Mutating a minibinder against a MauE domain protein

The target is a methylamine utilisation protein MauE domain-containing protein, possibly just one domain of it.

Target sequence: MKLTTVSAWAMAALLGTSAVNHLRKPEFYYVMVPPELCTDKGGRFGVMTRRQWVLASAAPEALAAVGLLLPGTRKAAATATAAMYVGFTAGHVSALRRAWGPDGSPKARWIHAVRLPLQAPLVAWAWSLRKA

The site is mostly helical and rich in alanine, leucine and valine, with some loop residues and a few polar side chains.

The binder is a 75-residue minibinder that starts without a reliably modelled pose on the target.

Starting sequence: GKAKKFYLLMIKVAKRAVEKSPDDETAKKRALAMLELAEEAVEDSDIDEDEKNDYFNGWLDEREEALEKYDKKLD

Co-folded model of the target and the binder:
């Protein structure tokens, strides 16, 4: 068994677990949803509640997890996963900018400053699976 | 409700796509096992407790239509 195949299974487990948790415990993910996009927070670009955003995001994570388990779809799923983590990085940049705005706090600044660099290893990991 | 029905449809379609995939049977069994865990999570969830939201329901309707079209192509 190739190490890269085991690595693909590991990321599939991570994404699958994340998708399940989005469905079972969506409130754990509310902190990751920009309030500007949320109707329940009065966001100026609100289209869905925080819960609805979390629930909607479970679908691409679950599909990516399944895609990583199949050699025939693994490259496409790995690419999609890397794109999702890049997208999450952009969201973290937005959240960090908000932490320095009028409604920000020193705690929010610290939290998002730490969370942002954690996305880079995830993107690199997902990208590496395109050849697993 | 509508959200739960959507995710169960998504899982059904994904299972059919896995079954028709040219990948080896061991890989397909792993993918099917993950889909069965996801199905259990959806069935056990309170996913339909959200308040009404026309945008979210529209999002679900558009995706459901796309899933049904894809499922028919698998036949």
């Amino acid at each position: 068994m190739k190490l890269t195949t085991v690595s693909a299974w590991a990321m599939a487990a991570l994404l699958g677990t994340s998708a399940v948790n989005h469905l079972r415990k969506p409130e754990f993910y509310y902190v990751m949803v920009p309030p500007e996009l949320c109707t329940d927070k009065g966001g100026r670009f609100g289209v869905m509640t925080r819960r609805q955003w979390v629930l909607a995001s479970a679908a691409p994570e679950a599909l990516a997890a399944v895609g990583l388990l199949l050699p025939g779809t693994r490259k496409a799923a790995a690419t999609a996963t890397a794109a999702m983590y890049v997208g999450f990085t952009a969201g973290h940049v937005s959240a960090l900018r908000r932490a320095w705005g009028p409604d920000g706090s020193p705690k929010a600044r610290w939290i998002h400053a730490v969370r942002l660099p954690l996305q880079a290893p995830l993107v690199a990991w997902a990208w590496s699976l395109r050849k697993a | 409700g509508k959200a739960k029905k959507f995710y169960l449809l998504m899982i059904k379609v994904a299972k059919r796509a896995v079954e028709k995939s040219p990948d080896d049977e061991t890989a397909k069994k792993r993918a099917l096992a993950m889909l069965e865990l996801a199905e259990e999570a959806v069935e056990d969830s309170d996913i339909d407790e959200d308040e009404k939201n026309d945008y979210f329901n529209g999002w679900l309707d558009e995706r459901e239509e796309a899933l049904e079209k894809y499922d028919k192509k698998l036949d």

All structures and binding outcomes here come from computer prediction, not measurement. Each step mutates the working design, the best binder so far, and is compared with it.

1. What does F56->M, in the binder's third helix, do? Predicted affinity falls, and the starting sequence remains the working design. A flexible side chain replaces an aromatic ring, but neither version has a dependable pose, so contacts cannot explain the difference.

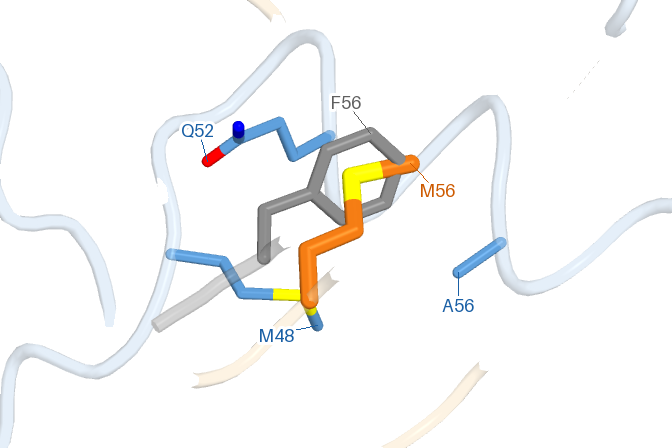
F56->M beside target M48, Q52 and A56, with the old side chain gray, the new one orange and target residues blue. In every panel, a dashed line is a polar contact in that particular model; some don't hold up in repeat predictions, and the text doesn't count them.

2. How does A27->S, in the second helix, fare? Predicted affinity rises, and S27 joins the working design. The binder now settles into a pose, with the serine grazing target L69, L70 and P71. Such faint contact does little to explain why an added hydroxyl helps.

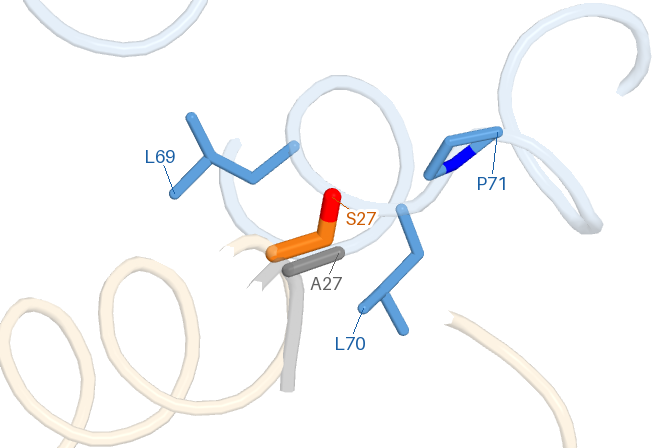
A27->S near target L69, L70 and P71.

3. What follows from the loop mutation D23->S? It lowers predicted affinity and is dropped. Binder D23 rests against target L70 and P71 and hydrogen-bonds to the backbone of G72. With serine the pose becomes uncertain, perhaps because the design at this stage depends on that bond.

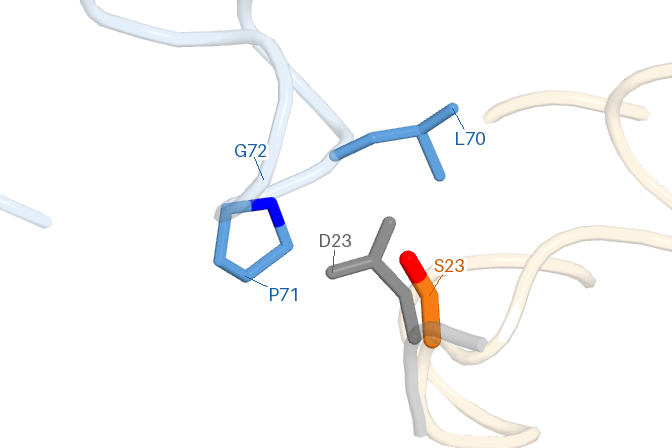
D23->S with target L70, P71 and G72.

4. What happens with Y7->F + I47->V + Y55->F + W59->L? Predicted affinity falls sharply, so the set is discarded. Binder Y7 hydrogen-bonds to the backbone of target L55 and lies against A59. Binder I47 meets target L55, Y55 covers target V47 and M48, and W59 covers target A56. Each mutation trims a contacting side chain, and no reliable pose survives, though the blame cannot be divided.

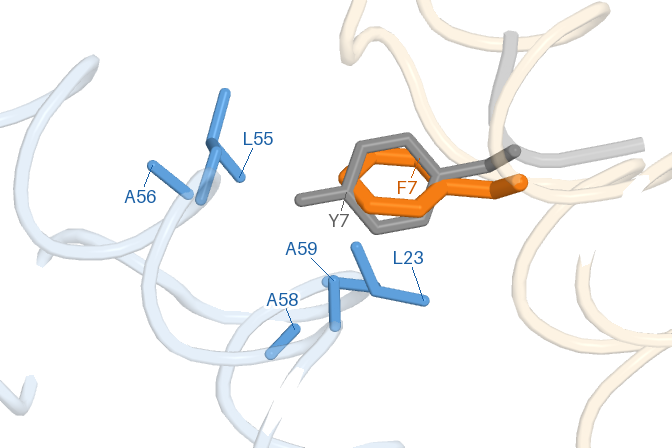
Y7->F among target L23, L55, A56, A58 and A59.

5. Where does S21->T + S27->D + K28->F + N53->A lead? To a large fall in predicted affinity, and none is kept. Binder S21, S27 and K28 only skim the area around target L70, whereas N53 hydrogen-bonds to target Q52 and the V47 backbone. Alanine cannot make those side-chain bonds, and D27 brings charge near leucines. Either might contribute to the loss of a dependable pose.

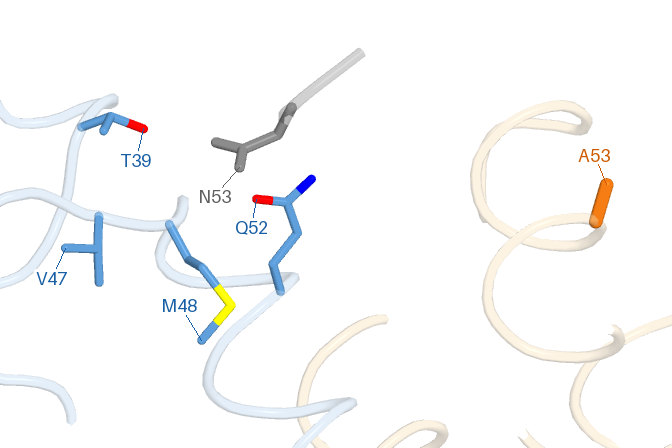
N53->A laid onto the earlier design's pose, with target T39, V47, M48 and Q52.

6. What is the effect of F56->I? Predicted affinity drops steeply, and F56 stays. Its ring lies against target M48 and Q52, and with isoleucine the binder cannot be placed with confidence. Since methionine also does worse, this spot probably favors a broad, flat ring over hydrophobicity alone.

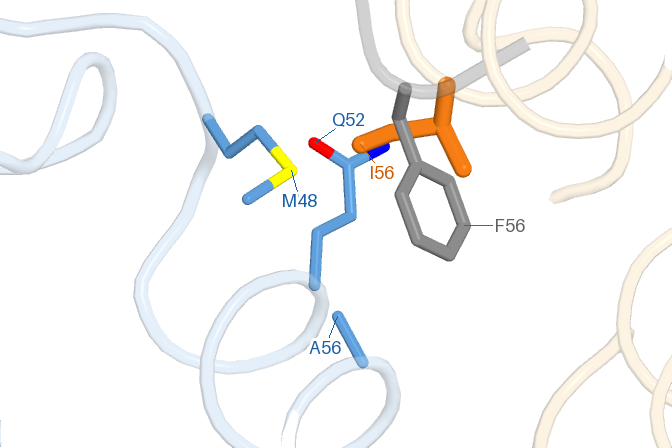
F56->I laid onto the earlier design's pose, with target M48, Q52 and A56.

7. How does Y7->F, in the first helix, do by itself? Predicted affinity falls, and tyrosine is retained. Phenylalanine still offers a ring for target A59 but lacks the hydroxyl that bonds to the target's L55 backbone. The pose becomes unreliable, suggesting that this version of the binder leans on that bond.

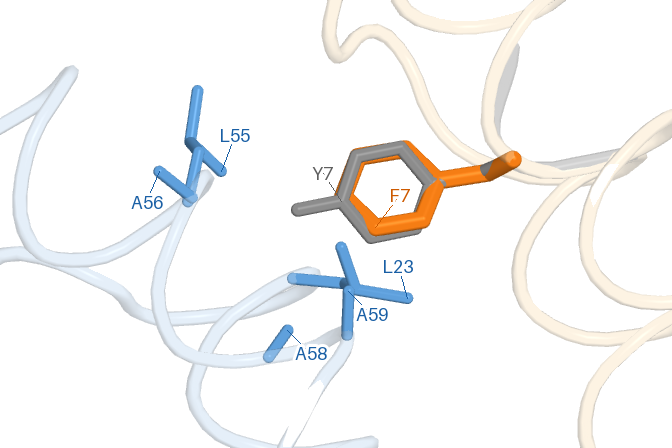
Y7->F beside target L23, L55, A56, A58 and A59.

8. What comes of A38->V, in the second helix? Predicted affinity rises, and V38 is carried forward. The alanine has no lasting contact, while valine reaches target A62. Binder A41 and V42 now meet target L23, and D44 meets target R24, although M34 loses target A12. The larger hydrophobic side chain plausibly fills a gap and helps seat the helix.

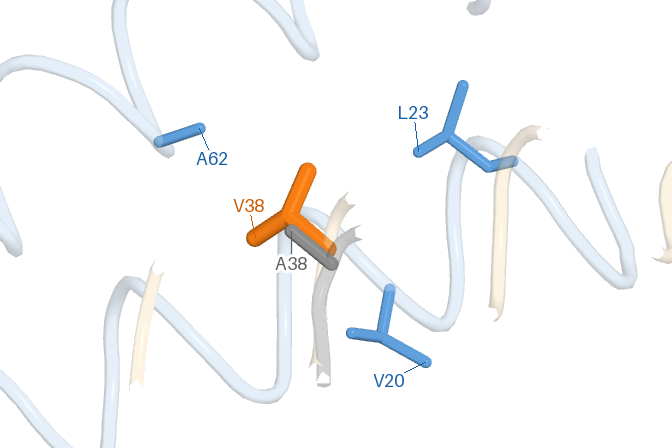
A38->V with target V20, L23 and A62.

9. What does Y7->F + R30->L + A31->E + F56->L bring? A steep fall in predicted affinity leaves the working design unchanged. Binder Y7 bonds to the target's L55 backbone, R30 lies on target W9, A31 on target L70, and F56 on target M48 and Q52. The variant has no trustworthy pose. A charge facing L70 and the missing ring at 56 are both suspects, but neither is isolated.

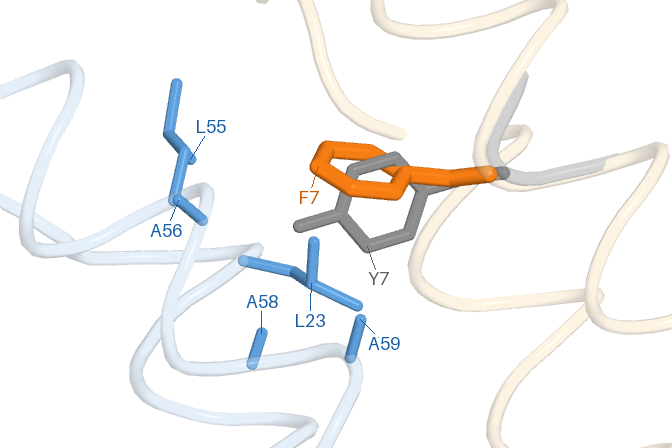
Y7->F laid onto the earlier design's pose, with target L23, L55, A56, A58 and A59.

10. How does D24->Y + A41->E + D44->N + D46->E compare? Predicted affinity falls, and the set is rejected. Binder E41 forms a salt bridge to target R24 but gives up alanine's contact with target L23, while N44 loses aspartate's bridge to R24. E46 keeps the backbone hydrogen bond to target R51 but not the salt bridge, and Y24 loses a faint touch on target P71. The new charge pair, with added contacts from binder Y7 and L37, apparently cannot repay the losses.

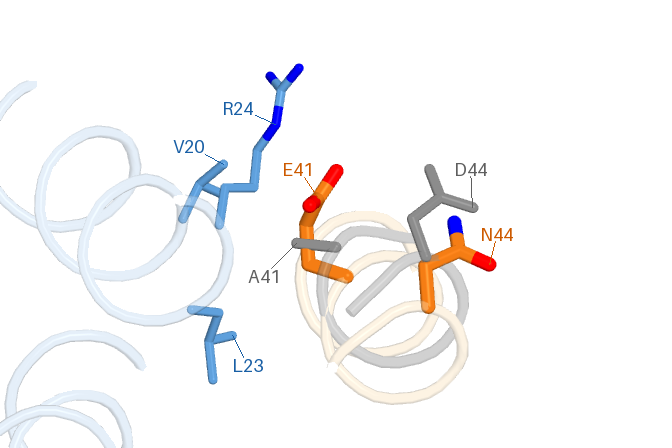
A41->E + D44->N facing target V20, L23 and R24.

11. What does A14->E, in the first helix, do? Predicted affinity falls a long way, so A14 stays. The alanine just brushes target L63. Glutamate instead lies against target L23, A58 and A59 and hydrogen-bonds to the A59 backbone, in a different pose. The original arrangement probably cannot accommodate a longer, charged side chain here, and new contacts need not mean a better interface.

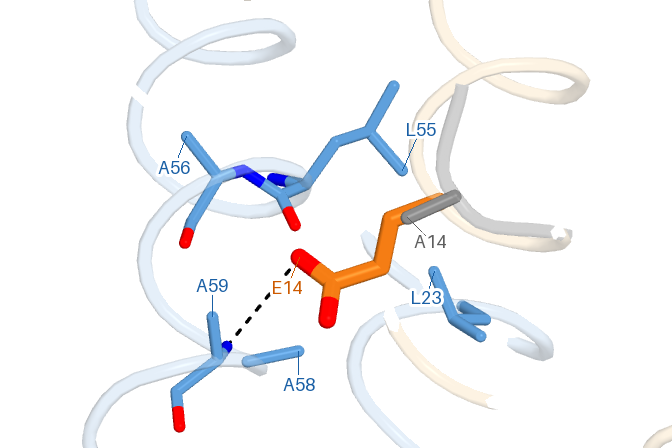
A14->E with the old binder laid onto the new pose, showing target L23, L55, A56, A58 and A59.

12. What results from D24->N + S27->M + L37->F + F56->T? The fall in predicted affinity is large, and nothing is adopted. Binder D24, S27 and L37 only graze the target, while F56 sits against target M48 and Q52. No dependable pose remains. Losing that ring fits the earlier single mutations at 56, though added bulk at 27 or 37 may also matter.

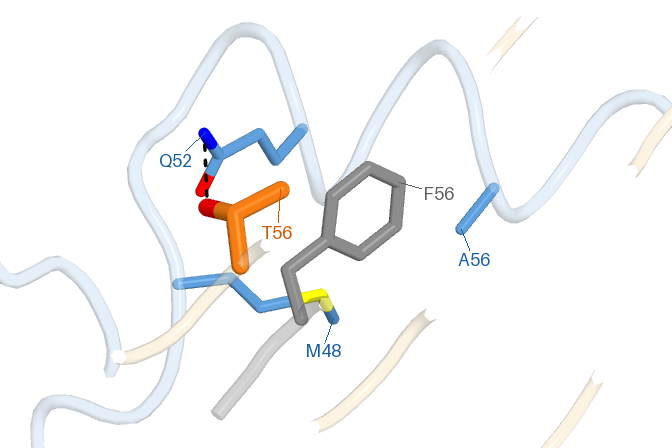
F56->T with target M48, Q52 and A56.

13. How does the second helix take M34->I? Predicted affinity holds about level, and M34 stays. Methionine spans target G16, A65, V66 and L69. The shorter isoleucine keeps only L69, which binder R30 now also touches. Methionine's wider reach therefore seems dispensable.

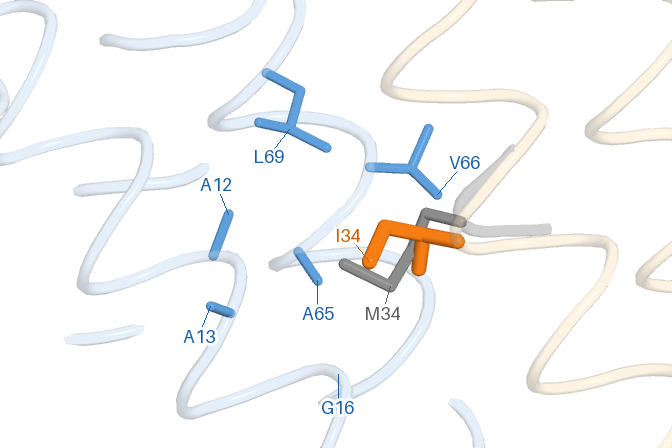
M34->I among target A12, A13, G16, A65, V66 and L69.

14. What happens with R30->A, in the same helix? Predicted affinity hardly moves, and the working design keeps R30. Arginine lies against target W9; alanine touches both W9 and L69, and binder S27 settles against target L70. The long chain and positive charge appear to add little here.

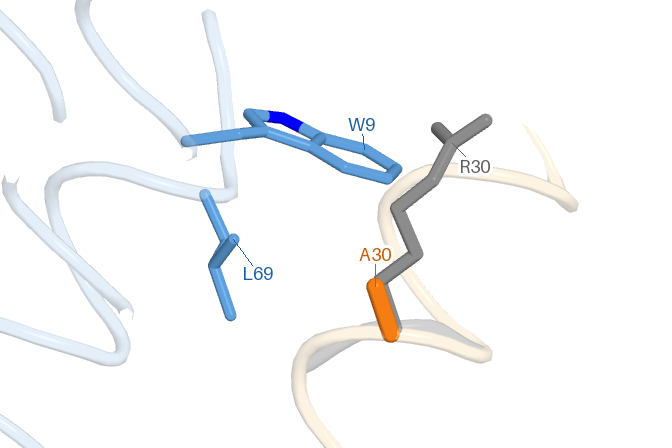
R30->A next to target W9 and L69.

15. Where does Y7->W + L35->E + D46->S + I47->R leave the binder? Predicted affinity plunges, the pose is no longer reliable, and the set is dropped. Binder L35 and I47 normally meet target V66 and L55, so both mutations put charge against hydrophobic surface. Serine cannot keep D46's salt bridge to target R51, and tryptophan adds bulk by target L23, A58 and A59. Any of these could contribute.

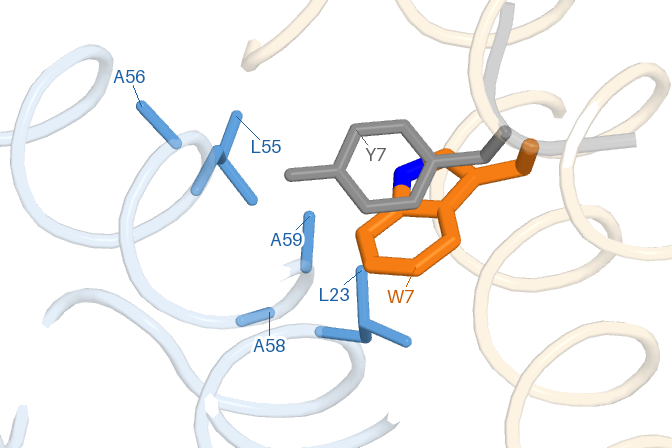
Y7->W laid onto the earlier design's pose, with target L23, L55, A56, A58 and A59.

16. What about D23->Y + S27->M + D46->M + E51->N? Predicted affinity falls heavily, and these are discarded. Binder D23 hydrogen-bonds to the target's G72 backbone, S27 skims target L69 to P71, D46 pairs with target R51, and E51 hydrogen-bonds to target T49. The variant has no firm pose, possibly because it removes acidic contacts while crowding the area around target P71.

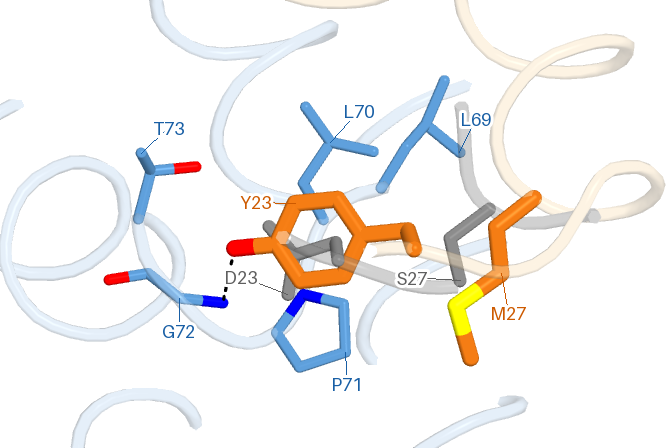
D23->Y + S27->M near target L69, L70, P71, G72 and T73.

17. What does D23->S do now that V38 is present? Predicted affinity is essentially unchanged, and D23 is retained. Serine loses the bond to the target's G72 backbone and only brushes L70 and P71, yet the pose holds. Step 3 differs only in lacking V38, so better seating of the second helix probably makes this bond less important.

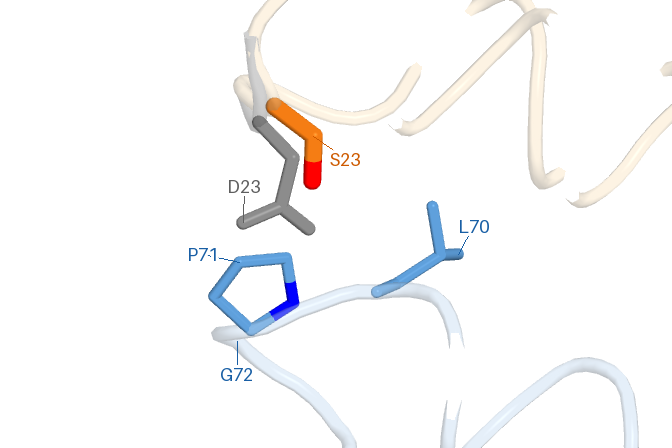
D23->S beside target L70, P71 and G72.

18. How does R30->Q + V38->Q + E49->Q + E51->Y fare? Predicted affinity falls, and the working design stands. Binder Q30 still meets target W9, Q38 reaches target A19 as well as A62, and Q49 loses a light touch on target R51. Y51 trades a hydrogen bond to target T49 for backbone bonds to Q52 and A56 and contact with L55. Meanwhile binder V42, D44 and D46 lose contacts with target L23, R24 and R51, respectively. Those losses, or polar glutamine in a hydrophobic spot, may outweigh the gains.

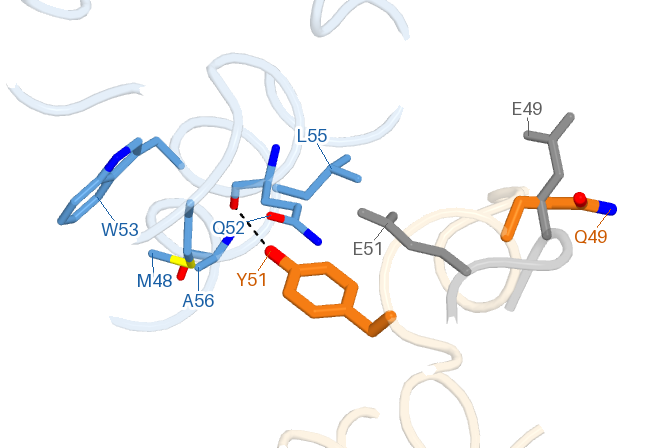
E51->Y + E49->Q with the old binder laid onto the new pose, showing target M48, Q52, W53, L55 and A56.

19. What is the result of Y7->F + M34->I + E49->K + E64->M? Predicted affinity rises, and all four enter the working design. Binder F7 stays against target L23, A58 and A59 without tyrosine's hydrogen bond, and I34 keeps only target L69. K49 lies closer against target R51 despite their like charges, and position 64 makes no lasting contact either way. Binder F6 gains target A59, R30 gains target L69, and S45 bonds to the target's L23 backbone, while V42 loses L23. No single mutation can be credited, but the hydroxyl that seemed necessary in step 7 can be spared in this setting.

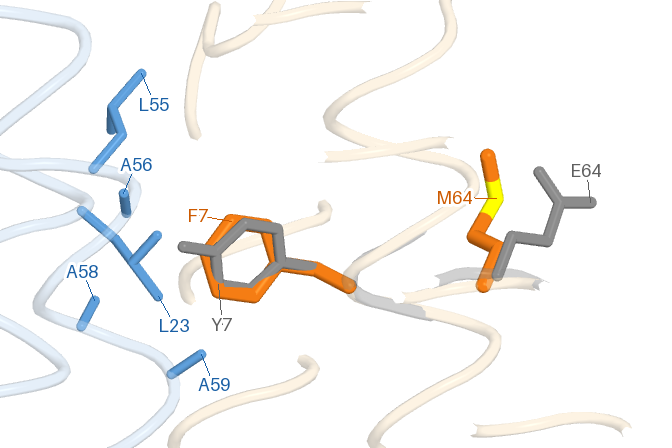
Y7->F + E64->M, drawn with target L23, L55, A56, A58 and A59.

The best design is that of step 19, carrying Y7->F + A27->S + M34->I + A38->V + E49->K + E64->M. Its predicted affinity is far above the start's, and its interface is modelled with confidence.

Final sequence: GKAKKFFLLMIKVAKRAVEKSPDDETSKKRALAILELVEEAVEDSDIDKDEKNDYFNGWLDERMEALEKYDKKLD

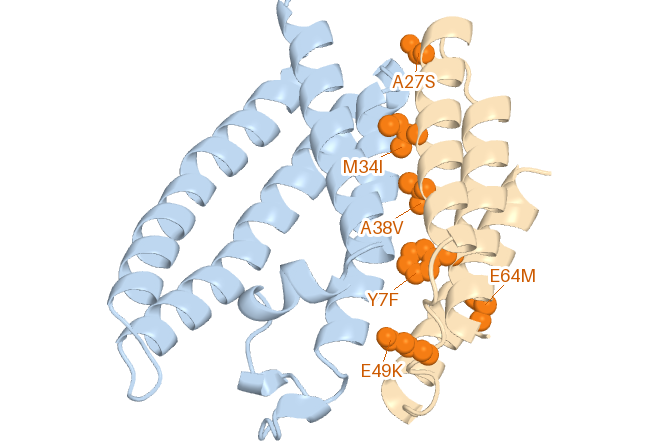
The whole final complex, with the target pale blue, the binder pale orange and side chains that differ from the start as orange spheres.

The predictions favor a hydrophobic face on the binder's first two helices. Binder F6, F7 and M10 gather around target A59, and A31, I34, L35 and V38 meet target L70, L69, V66 and A62, respectively. Valine is preferred to alanine at binder position 38, and serine to alanine at 27. Position 34 accepts methionine or isoleucine, and 30 accepts arginine or alanine. Binder I47 covers target L55, while the third helix sets aromatic Y55, F56 and W59 against target V47, M48, Q52 and A56, with the clearest evidence for phenylalanine at 56.

Polar contacts complete the modelled interface: binder D44 pairs with target R24, D46 bonds to target R51, N53 to target V47 and Q52, and D23 to target G72. How much such a bond matters can depend on the rest of the design. The predictions argue against giving up the ring at binder position 56 or placing glutamate at 14. Less directly, since these mutations come only in groups, they disfavor charge at 31, 35 and 47 and the loss of aspartate at 44 and 46.